# Reading a nanobody interface, swap by swap

The target is an N-acetyltransferase domain-containing protein from the Terrabacteria group: MVPGNTDIANYSSFNNMVDRLNCSEVDEGFVPTTTLFYFKDSIIIGAVDIRHQLNDKLSNIGGHVGYGVAKSYRGKGYATILLEKALDELKTLNVEVVLMTCNPLNFASQTVMKKCGGYQIESYIKKNGKPVHRYHIPNTK

The starting binder is a nanobody: QVQLQESGGGLVQAGGSLRLSCAASGSTSGIDWMGWYRQAPGKQREFVAISFSGGTFYAGSVKGRFTISRDNAKNTVYLQMNSLEPEDTAVYYCNVFKDGDEYWGQGTQVTVSA

Predicted starting complex, target first:
Amino acid sequence: MVPGNTDIANYSSFNNMVDRLNCSEVDEGFVPTTTLFYFKDSIIIGAVDIRHQLNDKLSNIGGHVGYGVAKSYRGKGYATILLEKALDELKTLNVEVVLMTCNPLNFASQTVMKKCGGYQIESYIKKNGKPVHRYHIPNTK
Amino acid sequence: QVQLQESGGGLVQAGGSLRLSCAASGSTSGIDWMGWYRQAPGKQREFVAISFSGGTFYAGSVKGRFTISRDNAKNTVYLQMNSLEPEDTAVYYCNVFKDGDEYWGQGTQVTVSA
């Protein structure tokens, strides 16, 4: 079973939100973002970036959610916990279909996405010809 | 690989200030975040502060007193510690996260006398 995760700290990128609210233009590479950190025994072992909306770049590569778990803590369910928390946050933002992307050879990430109800959609082909797998995750729970 | 060198520790009286530095060398492109932890005698290592692309984040016990900053040109992270208290006495460790790997410095001692 996954260890307790009550110590996940919430962080919203306040500068990003203030800049968007206070500016007539939004930096093209900039979207409102929330970052959550997973603390285990007072050490950060993982994080998830939650993009509240997509721009053109994120609609192809990156999507709504990017997460990472320290290599020594992988394969222990922490990635699923981070993704589930990201889906909860996006639900409060009325994002009912979540986009995620990954390298086609990242089988672990694809397994986590499918475990959370994800299904593959049309891939994106990068300028170098390499594909990026893309997934929709229904977020109506 | 990434190598970390902390500096700036020492002895200071309560209410004083210190500035810690941590220089990263080696394969330093693509660092995801840099931060500080500390460990007091007989206690577990604890989070202090982190600098990442979305901003900064602090442990509640140091918020408002400590400031993390980063010089990306020098691959160096700083911890400005103001209004130091005896409870801040610890070995302070630099931490870097890059491509799923965690790197730790050797630590620098900070001692705050009453």

The site spans several target strands and the nearby Ala70 and Lys71. The nanobody's CDR1, CDR2 and framework meet the strands, while CDR3 meets that pair. Numbering is sequential along each chain, not an antibody scheme.

All structures and binding effects here are computed from modelled interfaces, not measured. Each variant is built from and compared with the incumbent, the best design so far.

## CDR2 and its partners

Problem: What does Gly55Arg do in CDR2?

Solution: It is predicted to boost binding. Glycine only grazes the target's Tyr11, whereas arginine, in a shifted pose, hydrogen-bonds to target Thr35 and forms a salt bridge with Asp49. Its reach and positive charge probably suit this polar patch. Arg55 joins the incumbent.

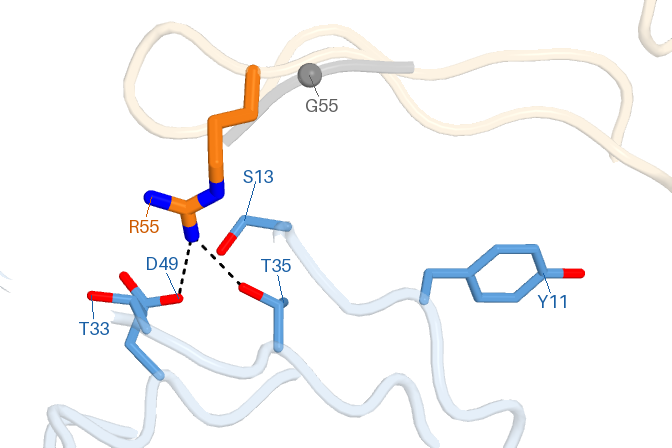
Gly55Arg near target Thr35 and Asp49, with the old side chain gray, the new orange and target residues blue. Dashes in these pictures mark polar contacts in a single prediction; some don't hold up in repeat predictions, and the text doesn't count them.

Problem: How does Phe57Tyr + Gly100Asn, spanning CDR2 and CDR3, fare?

Solution: Predicted binding diminishes sharply. In the incumbent, Phe57 packs against target Thr35 and Phe37, and Gly100 makes a backbone hydrogen bond with target Lys71. The variant has no reliable pose, and either swap could be responsible.

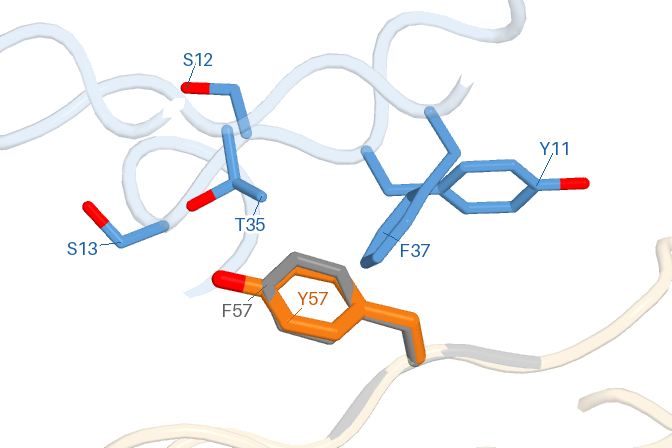
Phe57Tyr, laid onto the earlier pose, near target Thr35 and Phe37.

Problem: What about Phe57Leu?

Solution: Predicted binding holds steady. Leucine keeps the contact with target Phe37 but loses Thr35. As the pose shifts, the binder's Trp33 also reaches Phe37, perhaps compensating. The incumbent stays.

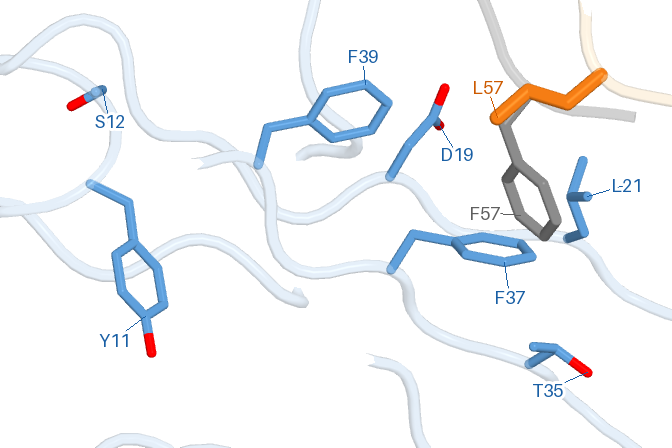
Phe57Leu near target Thr35 and Phe37.

Problem: And the same swap elsewhere in CDR2, Phe52Leu?

Solution: This is predicted to diminish binding. Phenylalanine lies against target Thr35 and Asp49, while leucine, with the binder repositioned, packs on Phe37 instead. A flat ring may span this stretch better.

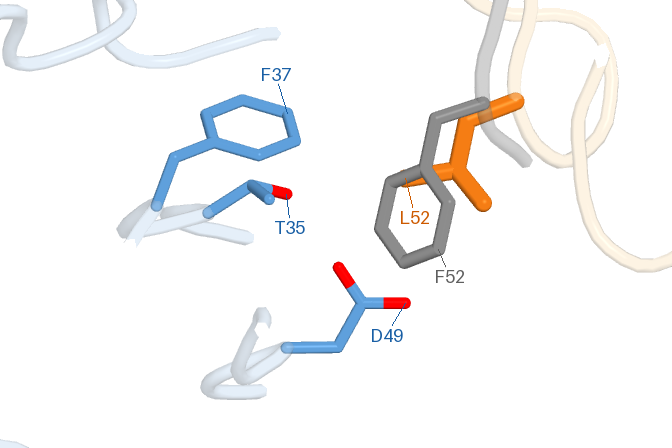
Phe52Leu near target Thr35, Phe37 and Asp49.

Problem: What comes of Phe57Ser + Tyr58Val?

Solution: The pair is predicted to diminish binding greatly, and no dependable pose emerges. The binder's Tyr58 has no consistent target contact, so losing Phe57's hydrophobic packing is the likelier cause, though the swaps are not separated.

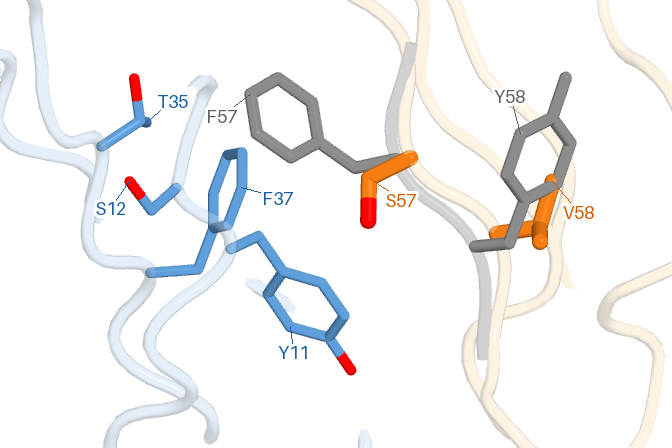
Phe57Ser + Tyr58Val, laid onto the earlier pose, near target Thr35 and Phe37.

Problem: How does Ser53Lys + Gly100Trp compare?

Solution: Predicted binding diminishes steeply. Lysine replaces serine's hydrogen bond to target Asp49 with a salt bridge, but approaches the target's like-charged Arg51. In the altered pose, tryptophan trades the backbone bond to target Lys71 for one to Arg74 and packs on Ala47 and Gly68. Repulsion, bulk or both may outweigh the gains.

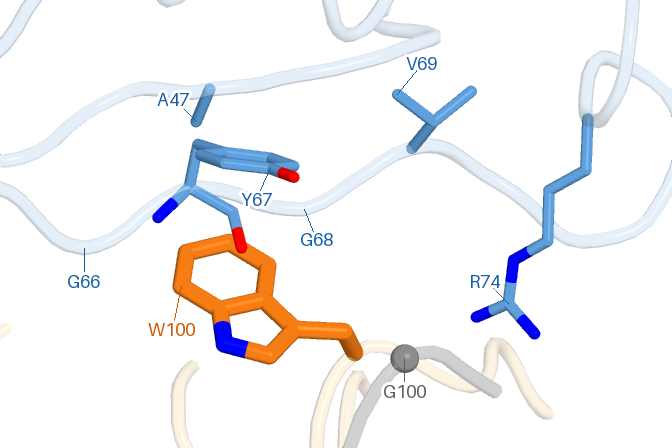
Gly100Trp near target Ala47, Gly68 and Arg74, with the old binder laid onto the new pose.

Problem: Where does Phe57Ile land?

Solution: It is predicted to diminish binding severely, leaving no trustworthy pose in place of the packing on target Thr35 and Phe37. Since leucine is tolerated, hydrophobicity alone seems insufficient. Isoleucine branches closer to the backbone, which may fit poorly here.

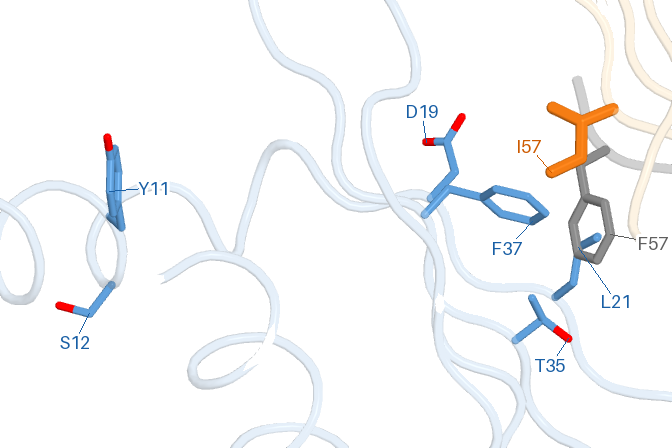
Phe57Ile near target Thr35 and Phe37.

## Across the three loops

Problem: What does Gly100Gln do in CDR3?

Solution: The swap is predicted to diminish binding. Glutamine retains the backbone bond to target Lys71 and adds packing and a hydrogen bond with Arg74, so the contacts don't explain the loss. The loop may need glycine's backbone freedom.

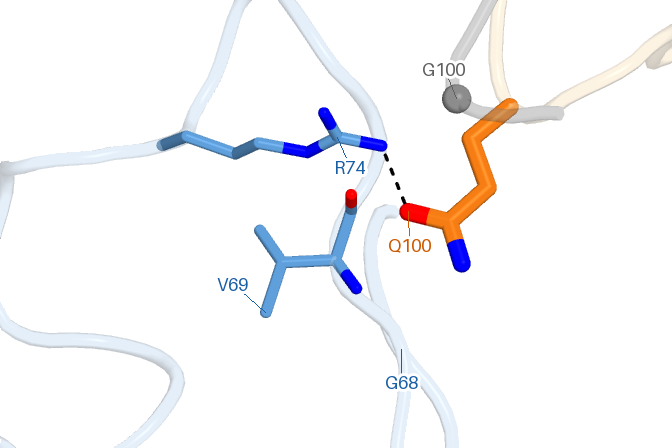
Gly100Gln near target Val69 and Arg74.

Problem: How does Arg55Tyr play out in CDR2?

Solution: Predicted binding diminishes drastically, and the binder cannot be placed with confidence. Tyrosine could in principle hydrogen-bond to target Thr35, but it cannot replace arginine's salt bridge with Asp49. That supports a role for charge.

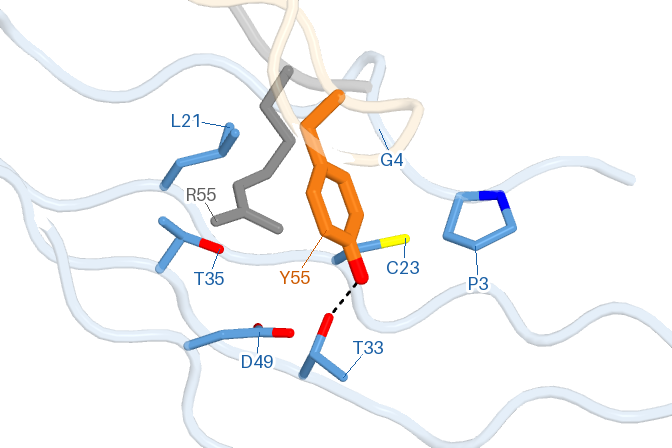
Arg55Tyr near target Thr33, Thr35 and Asp49.

Problem: What about Trp33Tyr + Gly100Gln, in CDR1 and CDR3?

Solution: Together they are predicted to diminish binding heavily, with no convincing pose. Gly100Gln alone costs less and still docks, which suggests that shrinking Trp33, the ring resting on target Ile44, adds to the damage.

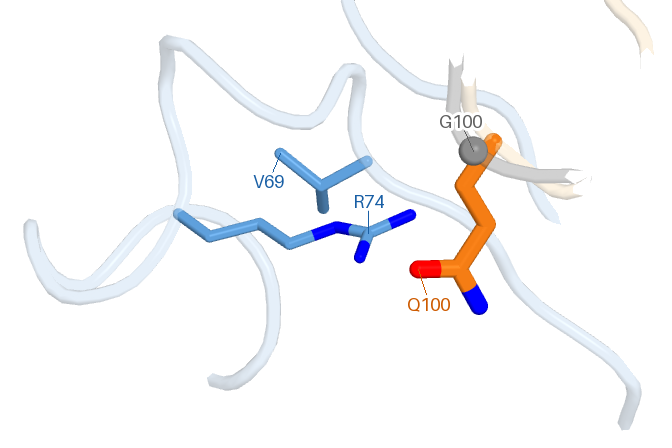
Gly100Gln, laid onto the earlier pose, near target Val69 and Arg74.

Problem: Does Tyr58Ile in CDR2 matter?

Solution: Predicted binding is essentially unchanged. Neither side chain touches the target consistently, which probably explains the indifference. The incumbent keeps Tyr58.

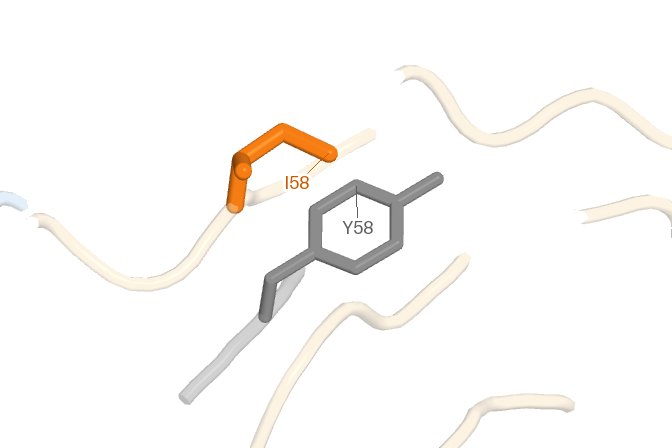
Tyr58Ile, with no target residue close enough to draw.

Problem: What happens with Ile50Thr, also in CDR2?

Solution: Little changes in predicted binding. Isoleucine packs on target Phe37, which the smaller, more polar threonine only brushes. The pose shifts and the binder's Trp33 meets Phe37, possibly making up the difference. Ile50 stays.

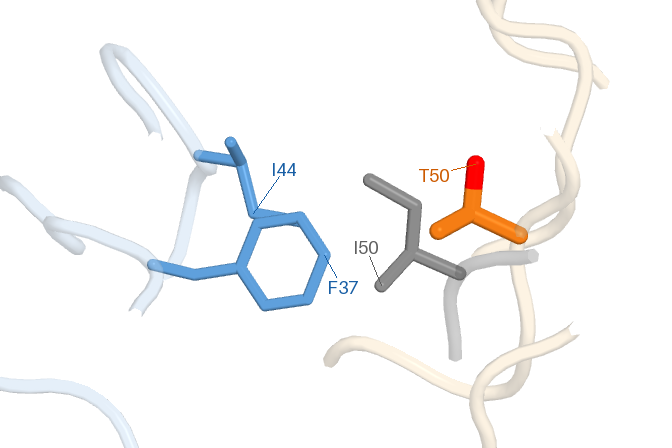
Ile50Thr near target Phe37 and Ile44.

## Around the target's Ala70 and Asp49

Problem: How does Phe97Met fare in CDR3?

Solution: Methionine is predicted to boost binding. Both side chains pack on target Ala70, but now the binder's Glu102 does too, and its Trp33 gains target Gly46. A flexible hydrophobic chain may let these neighbours settle closer. Met97 is carried forward.

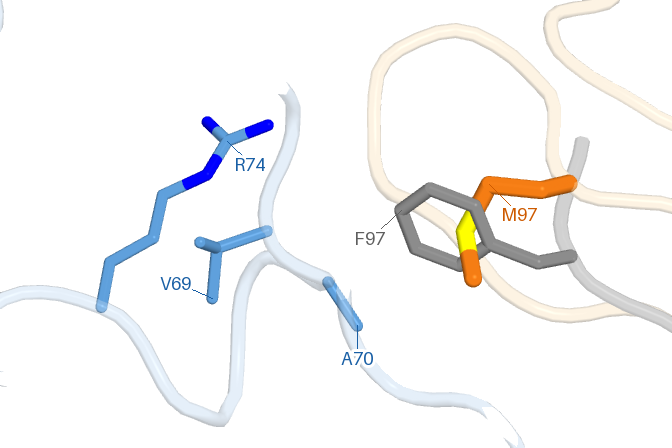
Phe97Met near target Val69, Ala70 and Arg74.

Problem: What does Phe52His bring to CDR2?

Solution: Predicted binding stays level. Histidine keeps target Phe37 and exchanges packing on Thr35, Ala47 and Asp49 for a hydrogen bond to Asp49. The binder's Asp99 and Asp101 also gain contacts with target Lys71. Unlike leucine, this ring still reaches Asp49, which may explain the even trade. The incumbent stands.

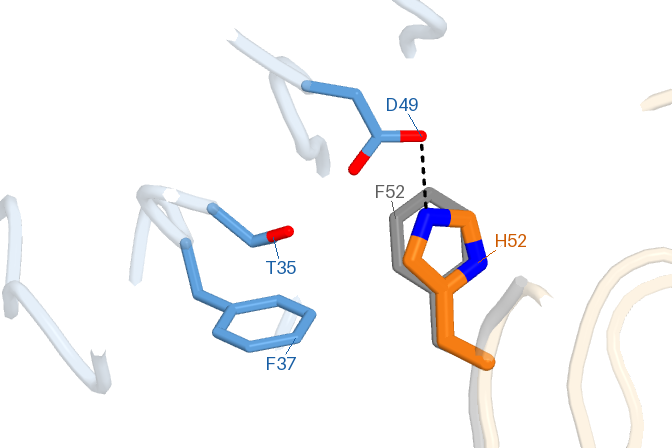
Phe52His near target Thr35, Phe37 and Asp49, with the old binder laid onto the new pose.

Problem: And Phe52His + Glu102Ile?

Solution: This pair is predicted to boost binding and becomes the incumbent. The pose shifts, with His52 again engaging target Phe37 and Asp49, and the binder's Asp99 again making a backbone hydrogen bond with target Lys71. Like glutamate, isoleucine packs on target Ala70, but it is uncharged and plausibly suits that methyl group better. Histidine alone is neutral, which points to Ile102, although it is never tested without His52.

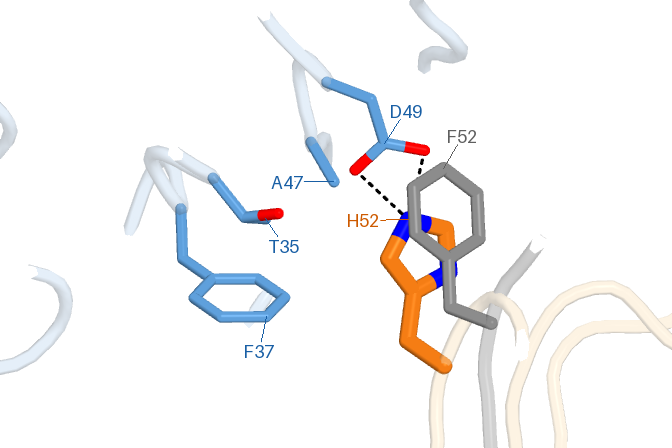
Phe52His near target Thr35, Phe37, Ala47 and Asp49.

## What this target wants

The best design overall carries Phe52His + Gly55Arg + Phe97Met + Glu102Ile and is predicted to bind far better than the start, with a confidently modelled interface.

Its sequence is: QVQLQESGGGLVQAGGSLRLSCAASGSTSGIDWMGWYRQAPGKQREFVAISHSGRTFYAGSVKGRFTISRDNAKNTVYLQMNSLEPEDTAVYYCNVMKDGDIYWGQGTQVTVSA

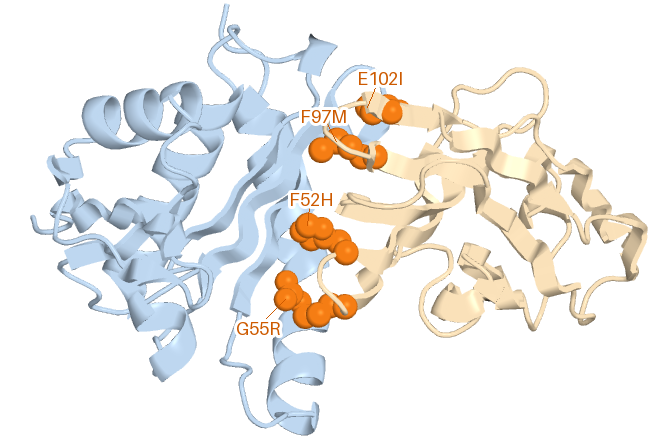
The final complex, target pale blue and binder pale orange, with side chains that differ from the start as orange spheres.

Along the strands, the predictions favor hydrophobic cover for the target's Phe37, Phe39, Ile43 and Ile44. The binder's Trp33, Ile50 and Phe57 supply it, alongside the untested framework residues Tyr37, Phe47 and Trp104. Binder position 57 tolerates leucine, 50 tolerates threonine, and 58 contributes little.

Around target Thr35 and Asp49, they favor a ring at binder position 52, serine at 53 and arginine at 55. In the final model His52 and Ser53 hydrogen-bond to Asp49, while Arg55 engages target Thr33 and Thr35 without its earlier salt bridge.

In CDR3, they favor methionine at 97 and isoleucine at 102 against target Ala70. The binder's Asp99 and Gly100 hold target Lys71 through backbone hydrogen bonds, and Asp101 adds a salt bridge.

The binder swaps to avoid, by these predictions, are Phe52Leu, Arg55Tyr, Phe57Ile and probably Trp33Tyr. Replacing Gly100 also looks risky: every variant that does so fares worse, even when it adds contacts.